The starting design was a nanobody set against a patch of strands and neighbouring loops on ferrous iron transport protein A from Actinomycetes.

Target sequence: MSVPPPTRGGGPALHGPAPAEPFPADFLRAAEPGTRVVARHRVPGGFTDALGYLRWCDGTMCEIETRRGPVTVPLANVVAAKRVPEPPPRRAR

Starting design: EVQLLESGGGLVQPGGSLRLSCAASGRSLKYFSMAWFRQAPGKERELVSEIWVSGIAKYADSVKGRFTISRDNSKNTLYLQMNSLKPEDTAVYYCNAAQTTFGRKEEYWGQGTLVTVSS

Predicted complex (target, then binder):
Amino acid sequence: MSVPPPTRGGGPALHGPAPAEPFPADFLRAAEPGTRVVARHRVPGGFTDALGYLRWCDGTMCEIETRRGPVTVPLANVVAAKRVPEPPPRRAR
Amino acid sequence: EVQLLESGGGLVQPGGSLRLSCAASGRSLKYFSMAWFRQAPGKERELVSEIWVSGIAKYADSVKGRFTISRDNSKNTLYLQMNSLKPEDTAVYYCNAAQTTFGRKEEYWGQGTLVTVSS
């Protein structure tokens, strides 16, 4: 199943060399809390990416700590996901 | 519509204990992060403790080892067990629940319950 393009906010994290997981919901269910992930998920009007650190997953829902705060994502809405490498240290300014 | 109602505040001697409760009504807060904040007279409101959906609890340094946050999803209720209370813990304590979905934040606050610790 191909990954639909983001409608908004799709960052480069899903464009990296590692392929997205073939079963993105199962990947998120099995990932350890604290794993850096990107999840493309269905939203009204299209798709968007949640990029950050997995807080928890209870088999139905997960929460990802993004730069803009935590976001709760239903696993049924996830169409692509993968582990993302830690960003390199950089000056934020 | 969600309503949060705190209870369990009161007057206590230094070294004493209190247990605060925050009962939620309107709907389940199972997927909300919940927290206790406090505001002492003349000071800004500060985070005391928060508990994530996973059960992970976080504490302000000033209360670590003395306070314990917990939640009971079957009763839709958040708790704060406060031990070894100090006069510096005197404040109005507020319950908070928050969740963000689809880029939309939902946040609710209670009315507060007064805790006074005095000798």

All structures and outcomes described here were predicted computationally, and none was measured. Residues are numbered sequentially along each chain, not by an antibody scheme.

In CDR1, the binder's Tyr31 lay against the target's Trp56, Asp58 and Met61 and hydrogen-bonded to Asp58. In CDR2, Trp52 rested on target Arg55, while Val53 and Ser54 met target Trp56. In CDR3, Thr100 touched target Val71 and shared a backbone-to-backbone hydrogen bond with target Thr72. Binder Thr101 also leaned on Thr72, and Phe102 reached the target's loop residues Val43 and Pro44. Each trial made one mutation in the reference, meaning the best design up to that point.

## Trial 1: Ser33

Threonine in place of Ser33, in CDR1, was expected to enhance affinity. The serine had only grazed target Arg55 and Glu63, whereas the threonine hydrogen-bonded to Arg55, and binder Glu50 gained a salt bridge to the same arginine. The added methyl group may have held the hydroxyl in a more useful orientation. This variant became the reference.

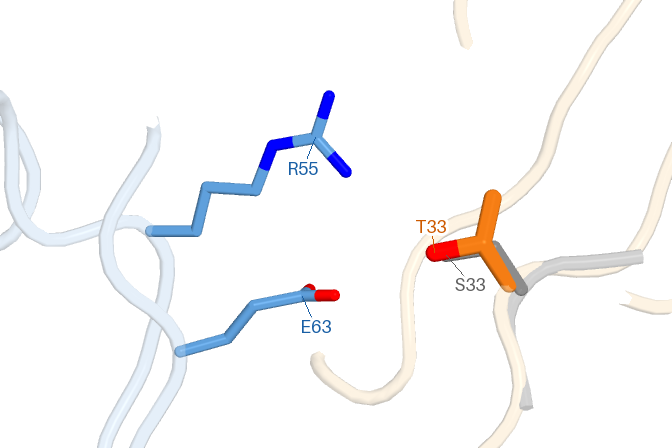
Threonine (orange) in place of Ser33 (gray), with target Arg55 and Glu63 in blue. In every panel, a dashed line is a polar contact in that particular model; the text follows the consensus of the predictions, so the two can differ.

## Trial 2: Trp52

With tyrosine in place of Trp52, affinity was expected to be greatly reduced. The tryptophan had lain against target Arg55, and the variant could not be placed reliably on the target. A broad indole ring suits arginine's flat, charged end, and the smaller ring may have covered it too poorly. Trp52 stayed.

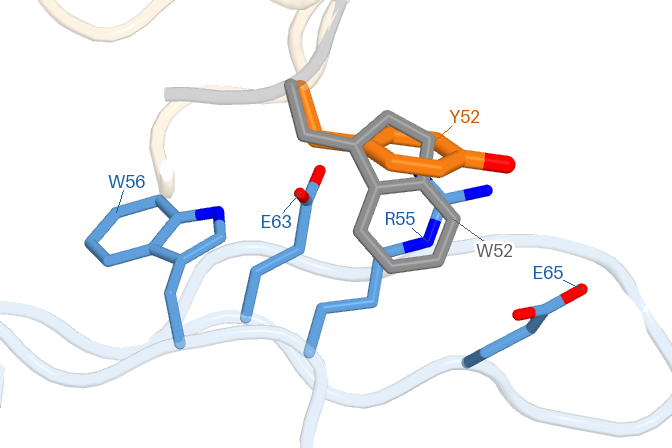
Tyrosine in place of Trp52, overlaid on the reference pose beside target Arg55 and Trp56.

## Trial 3: Tyr31

Methionine in place of Tyr31 was expected to reduce affinity sharply and was dropped. In the reference, the tyrosine contacted target Trp56, Asp58 and Met61 and hydrogen-bonded to both Asp58 and Thr60. No dependable complex emerged with methionine, which suggested that hydrophobic bulk alone could not replace a ring bearing a hydrogen-bond donor.

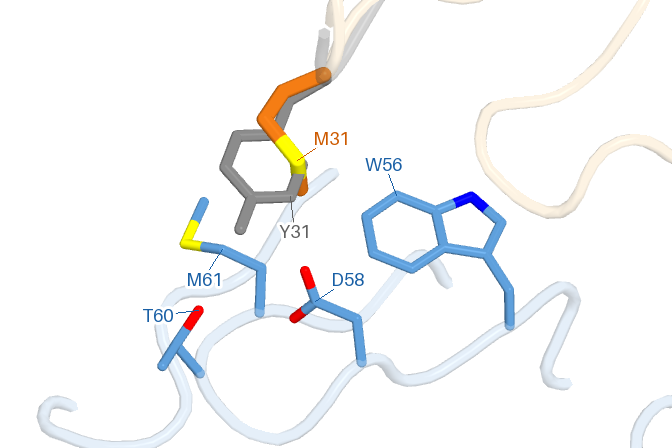
Methionine in place of Tyr31, overlaid on the reference pose with target Trp56, Asp58, Thr60 and Met61.

## Trial 4: Val53

Asparagine in place of Val53, in CDR2, was expected to enhance affinity. Both side chains sat against target Trp56, so this contact apparently did not require a hydrophobic partner. The one new contact lay elsewhere, between binder Phe102 and target Pro74, and may have reflected a small shift in how the nanobody sat. Asn53 joined Thr33 in the reference.

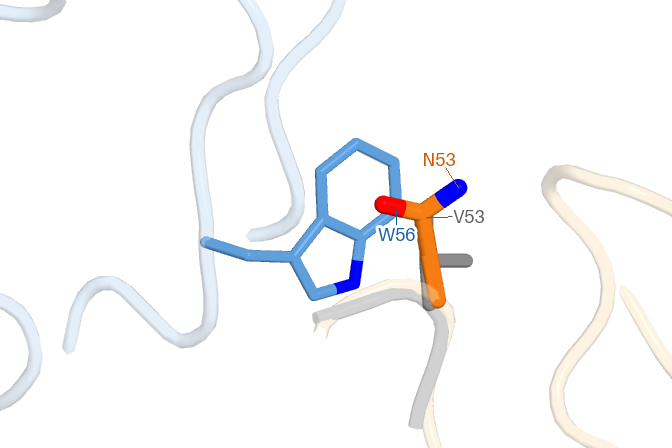
Asparagine in place of Val53, beside target Trp56.

## Trial 5: Thr101

Valine in place of Thr101, in CDR3, was expected to reduce affinity severely. The threonine had rested on Thr72 in a target strand, and the variant had no trustworthy placement. Valine has nearly the same shape but carries a methyl where threonine has a hydroxyl, so polarity probably mattered, although the packing contact alone did not explain why. Thr101 was retained.

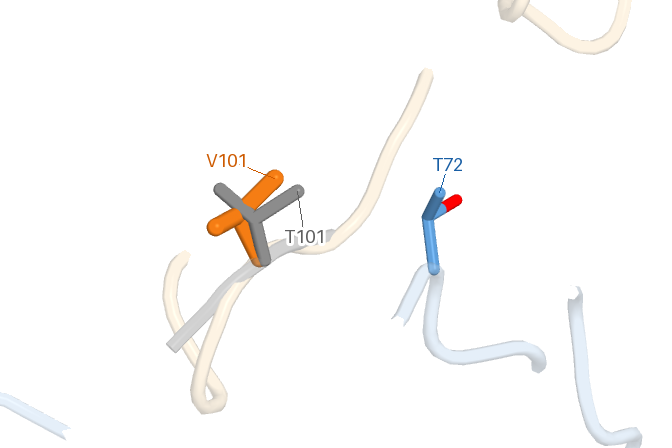
Valine in place of Thr101, laid onto the reference pose next to target Thr72.

## Trial 6: Tyr31

Aspartate in place of Tyr31 was expected to bring a large reduction in affinity, and the reference stood. The variant's position on the target was uncertain. The mutation removed the ring that had met target Trp56 and Met61, and it probably put a negative charge near Asp58, the tyrosine's hydrogen-bond partner.

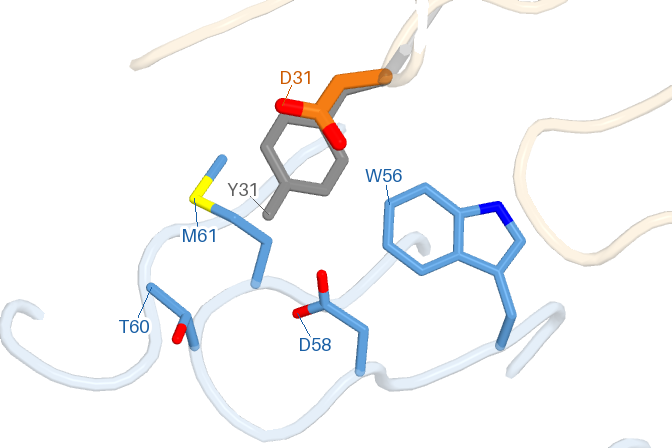
Aspartate in place of Tyr31, laid onto the reference pose with target Trp56, Asp58 and Met61.

## Trial 7: Glu50

Aspartate in place of Glu50, in CDR2, was expected to reduce affinity. The glutamate had formed a salt bridge with target Arg55, while the aspartate kept no consistent contact with the target. Since the charge was unchanged, the likely cause was a side chain one carbon too short. Glu50 remained.

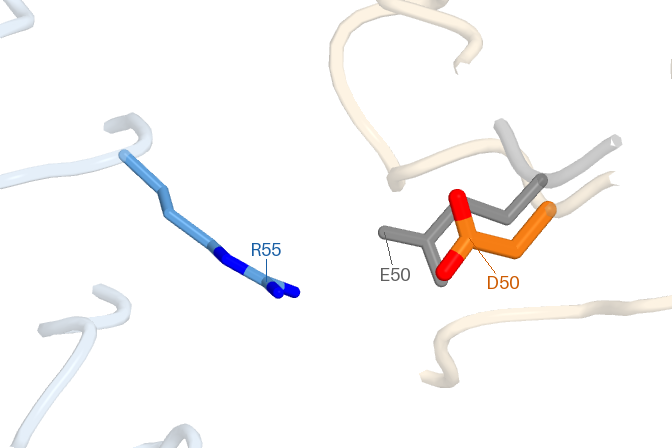
Aspartate in place of Glu50, shown with target Arg55.

## Trial 8: Thr101

For leucine in place of Thr101, the expectation was much reduced affinity. The threonine had contacted target Thr72, but the leucine variant gave no reliable arrangement and was set aside. Together with the valine result, this pointed more toward the missing hydroxyl than toward leucine's extra bulk.

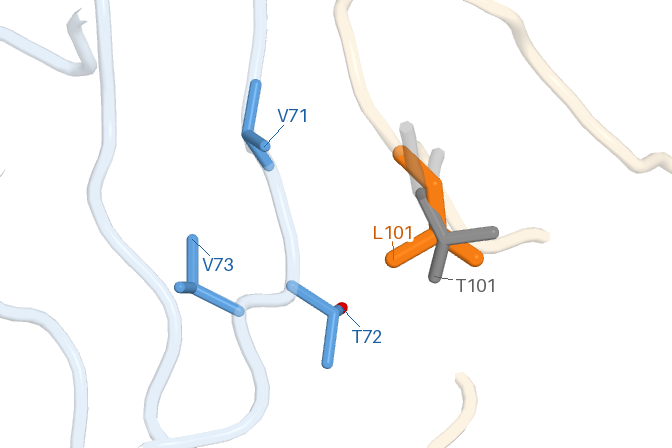
Leucine in place of Thr101, overlaid on the reference pose along target Val71, Thr72 and Val73.

## Trial 9: Trp52

Tyrosine in place of Trp52, now tried in a reference carrying Asn53, was again expected to reduce affinity greatly. As before, no convincing complex formed without the indole that had rested on target Arg55. The neighbouring mutation had evidently not made a smaller ring acceptable, and the tryptophan was kept.

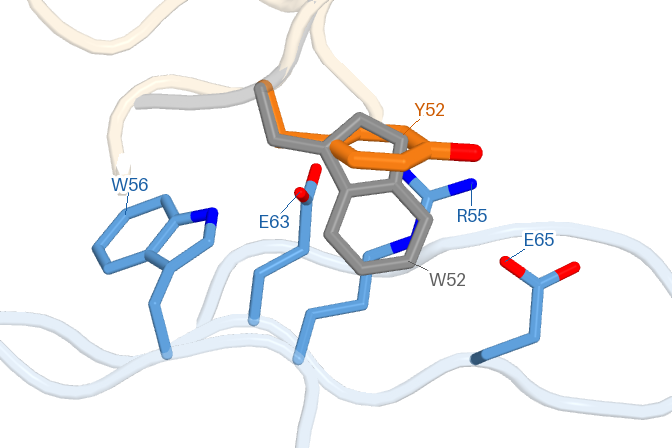
Tyrosine in place of Trp52, laid onto the reference pose with target Arg55, Trp56, Glu63 and Glu65.

## Trial 10: Trp52

Aspartate in place of Trp52 was expected to reduce affinity steeply and was not adopted. An acid could in principle pair with target Arg55, the tryptophan's partner, yet this variant had no well-defined placement. Charge seemed a poor substitute for the broad ring, and the target's nearby Glu63 and Glu65 may also have repelled it.

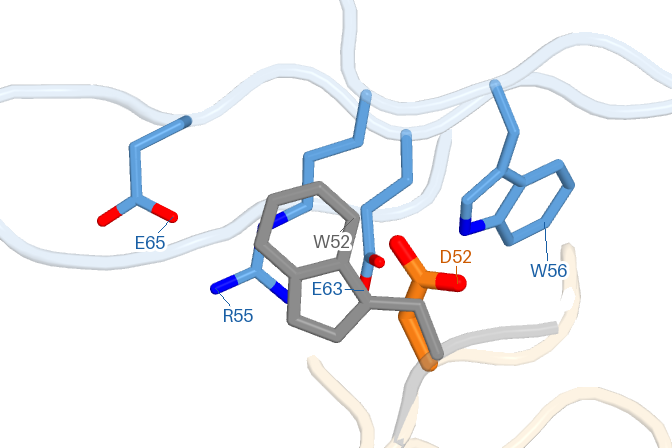
Aspartate in place of Trp52, overlaid on the reference pose near target Arg55, Glu63 and Glu65.

## Trial 11: Tyr31

With arginine in place of Tyr31, a large reduction in affinity was expected. Although arginine complements the charge of target Asp58, the model could not settle on a complex. Losing the aromatic surface against target Trp56 and Met61 plausibly outweighed any attraction. The reference was unchanged.

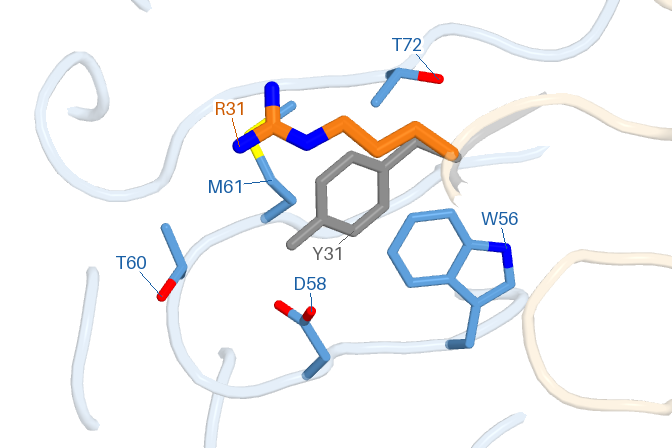
Arginine in place of Tyr31, laid onto the reference pose with target Trp56, Asp58, Met61 and Thr72.

## Trial 12: Tyr31

Lysine in place of Tyr31 was expected to reduce affinity heavily, so the tyrosine stayed. This variant also lacked a credible placement. Hydrophobic, acidic and basic replacements had now fared alike, which suggested that their shared defect was the lack of a ring to lay against target Trp56 and Met61.

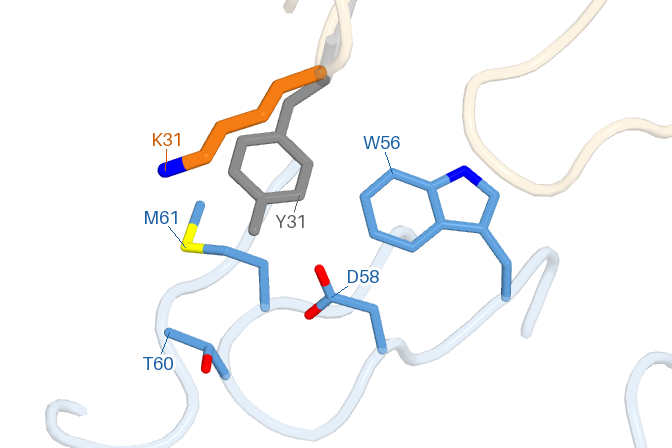
Lysine in place of Tyr31, overlaid on the reference pose beside target Trp56, Asp58 and Met61.

## Trial 13: Phe102

Leucine in place of Phe102, in CDR3, was expected to enhance affinity. The phenylalanine had touched target Pro44 and Pro74, and the leucine kept only Pro74. Elsewhere, binder Trp52 gained contact with target Trp56, and binder Thr101 formed a hydrogen bond to the backbone of target Thr72. The smaller side chain may have let the rest of the interface seat more closely. Leu102 was carried into the reference.

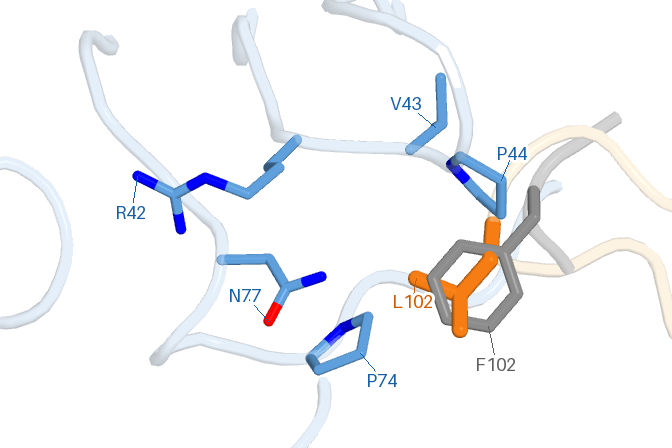
Leucine in place of Phe102, with target Arg42, Val43, Pro44, Pro74 and Asn77.

## Trial 14: Thr33

Alanine in place of Thr33 was expected to reduce affinity by a wide margin. The threonine's hydrogen bond to target Arg55 disappeared, and the alanine made no lasting contact of its own. This supported the idea that a well-positioned hydroxyl accounted for the value of Thr33, which was kept.

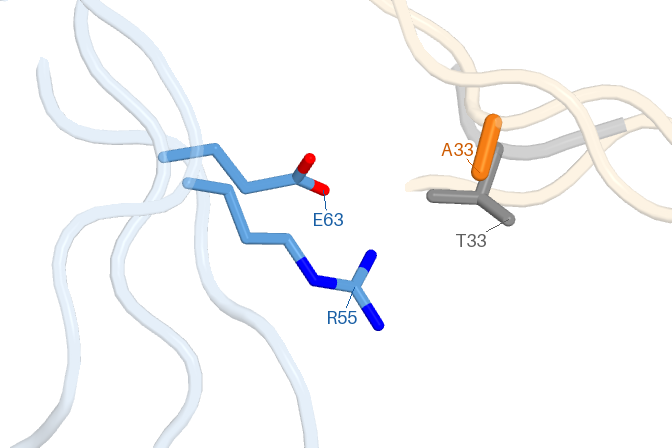
Alanine in place of Thr33, shown with target Arg55 and Glu63.

## Trial 15: Tyr31

Tryptophan in place of Tyr31 was expected to leave affinity about the same. Like the tyrosine, it lay against target Trp56 and Met61 and hydrogen-bonded to Asp58, though its remaining packing moved from Asp58 to Thr60. Either aromatic side chain, each with a hydrogen-bond donor, appeared to serve here. With no clear gain, the reference kept tyrosine.

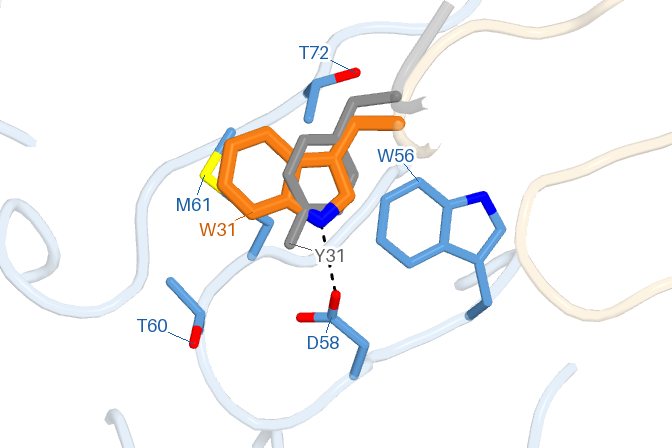
Tryptophan in place of Tyr31, with target Trp56, Asp58, Thr60 and Met61.

## Trial 16: Trp52

For glutamate in place of Trp52, affinity was expected to be sharply reduced. The tryptophan by now spanned target Arg55 and Trp56, and without it the binder could not be positioned with confidence. Like aspartate, the longer acid seemed unable to make up for the lost indole surface, and it was discarded.

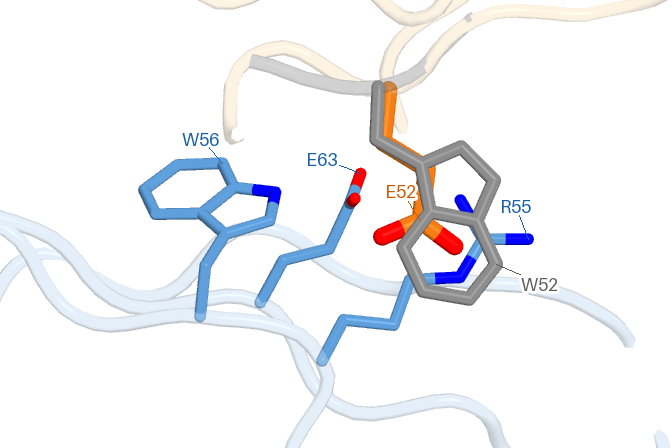
Glutamate in place of Trp52, laid onto the reference pose with target Arg55, Trp56 and Glu63.

## Trial 17: Lys30

Arginine in place of Lys30, in CDR1, was expected to have little effect on affinity. The lysine had only brushed target Asp58, whereas the arginine formed a salt bridge with it. The contacts did not explain why this brought no benefit, although the cost of ordering and desolvating a long charged side chain can offset such a bond. Lys30 stayed.

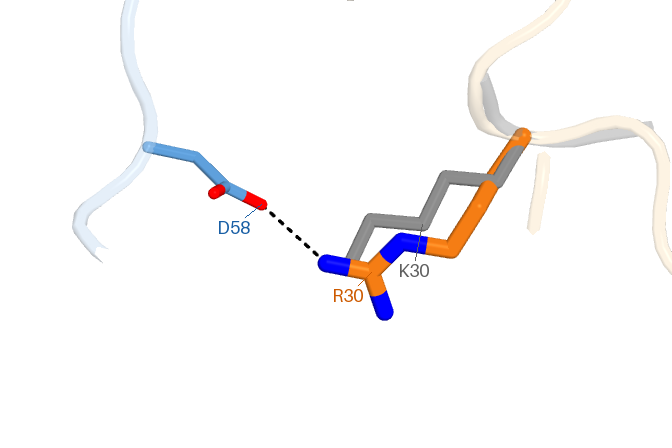
Arginine in place of Lys30, beside target Asp58.

## The final design and the target's preferences

The best design was the reference established in trial 13, with threonine in place of Ser33, asparagine in place of Val53 and leucine in place of Phe102. Together these mutations were expected to enhance affinity greatly over the start, and the interface was modelled with confidence.

Final design: EVQLLESGGGLVQPGGSLRLSCAASGRSLKYFTMAWFRQAPGKERELVSEIWNSGIAKYADSVKGRFTISRDNSKNTLYLQMNSLKPEDTAVYYCNAAQTTLGRKEEYWGQGTLVTVSS

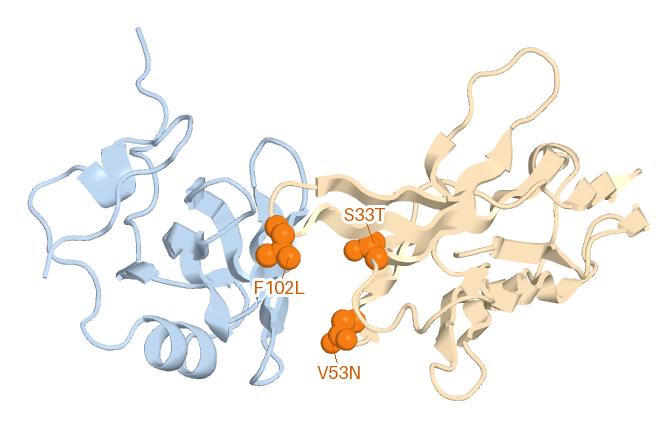
The whole final complex, with the target in pale blue, the binder in pale orange and the side chains that differ from the start as orange spheres.

The predictions favored a binder that engaged target Arg55 in three ways: a hydrogen bond from threonine at position 33, a salt bridge from glutamate at 50, and packing from tryptophan at 52. Against target Trp56, Asp58 and Met61, they favored an aromatic hydrogen-bond donor at binder position 31, either tyrosine or tryptophan. Asparagine was preferred to valine at binder position 53, where it joined Ser54 against target Trp56.

In CDR3, the favored arrangement followed the target strand, with binder Gln99 against Thr72, Thr100 pairing with that residue's backbone, and Thr101 adding another hydrogen bond to it. Positions 54, 99 and 100 were never varied, so their best side chains remained unknown. At binder position 102, leucine against target Pro74 was preferred to phenylalanine, while lysine and arginine served about equally at 30.

The binder changes to avoid, on these predictions, were non-aromatic residues at 31, tyrosine or acids at 52, loss of the hydroxyl at 33 or 101, and a shorter acid at 50. In particular, trading the ring at 31 or 52 for a charge complementary to the target was expected to reduce affinity greatly every time it was tried.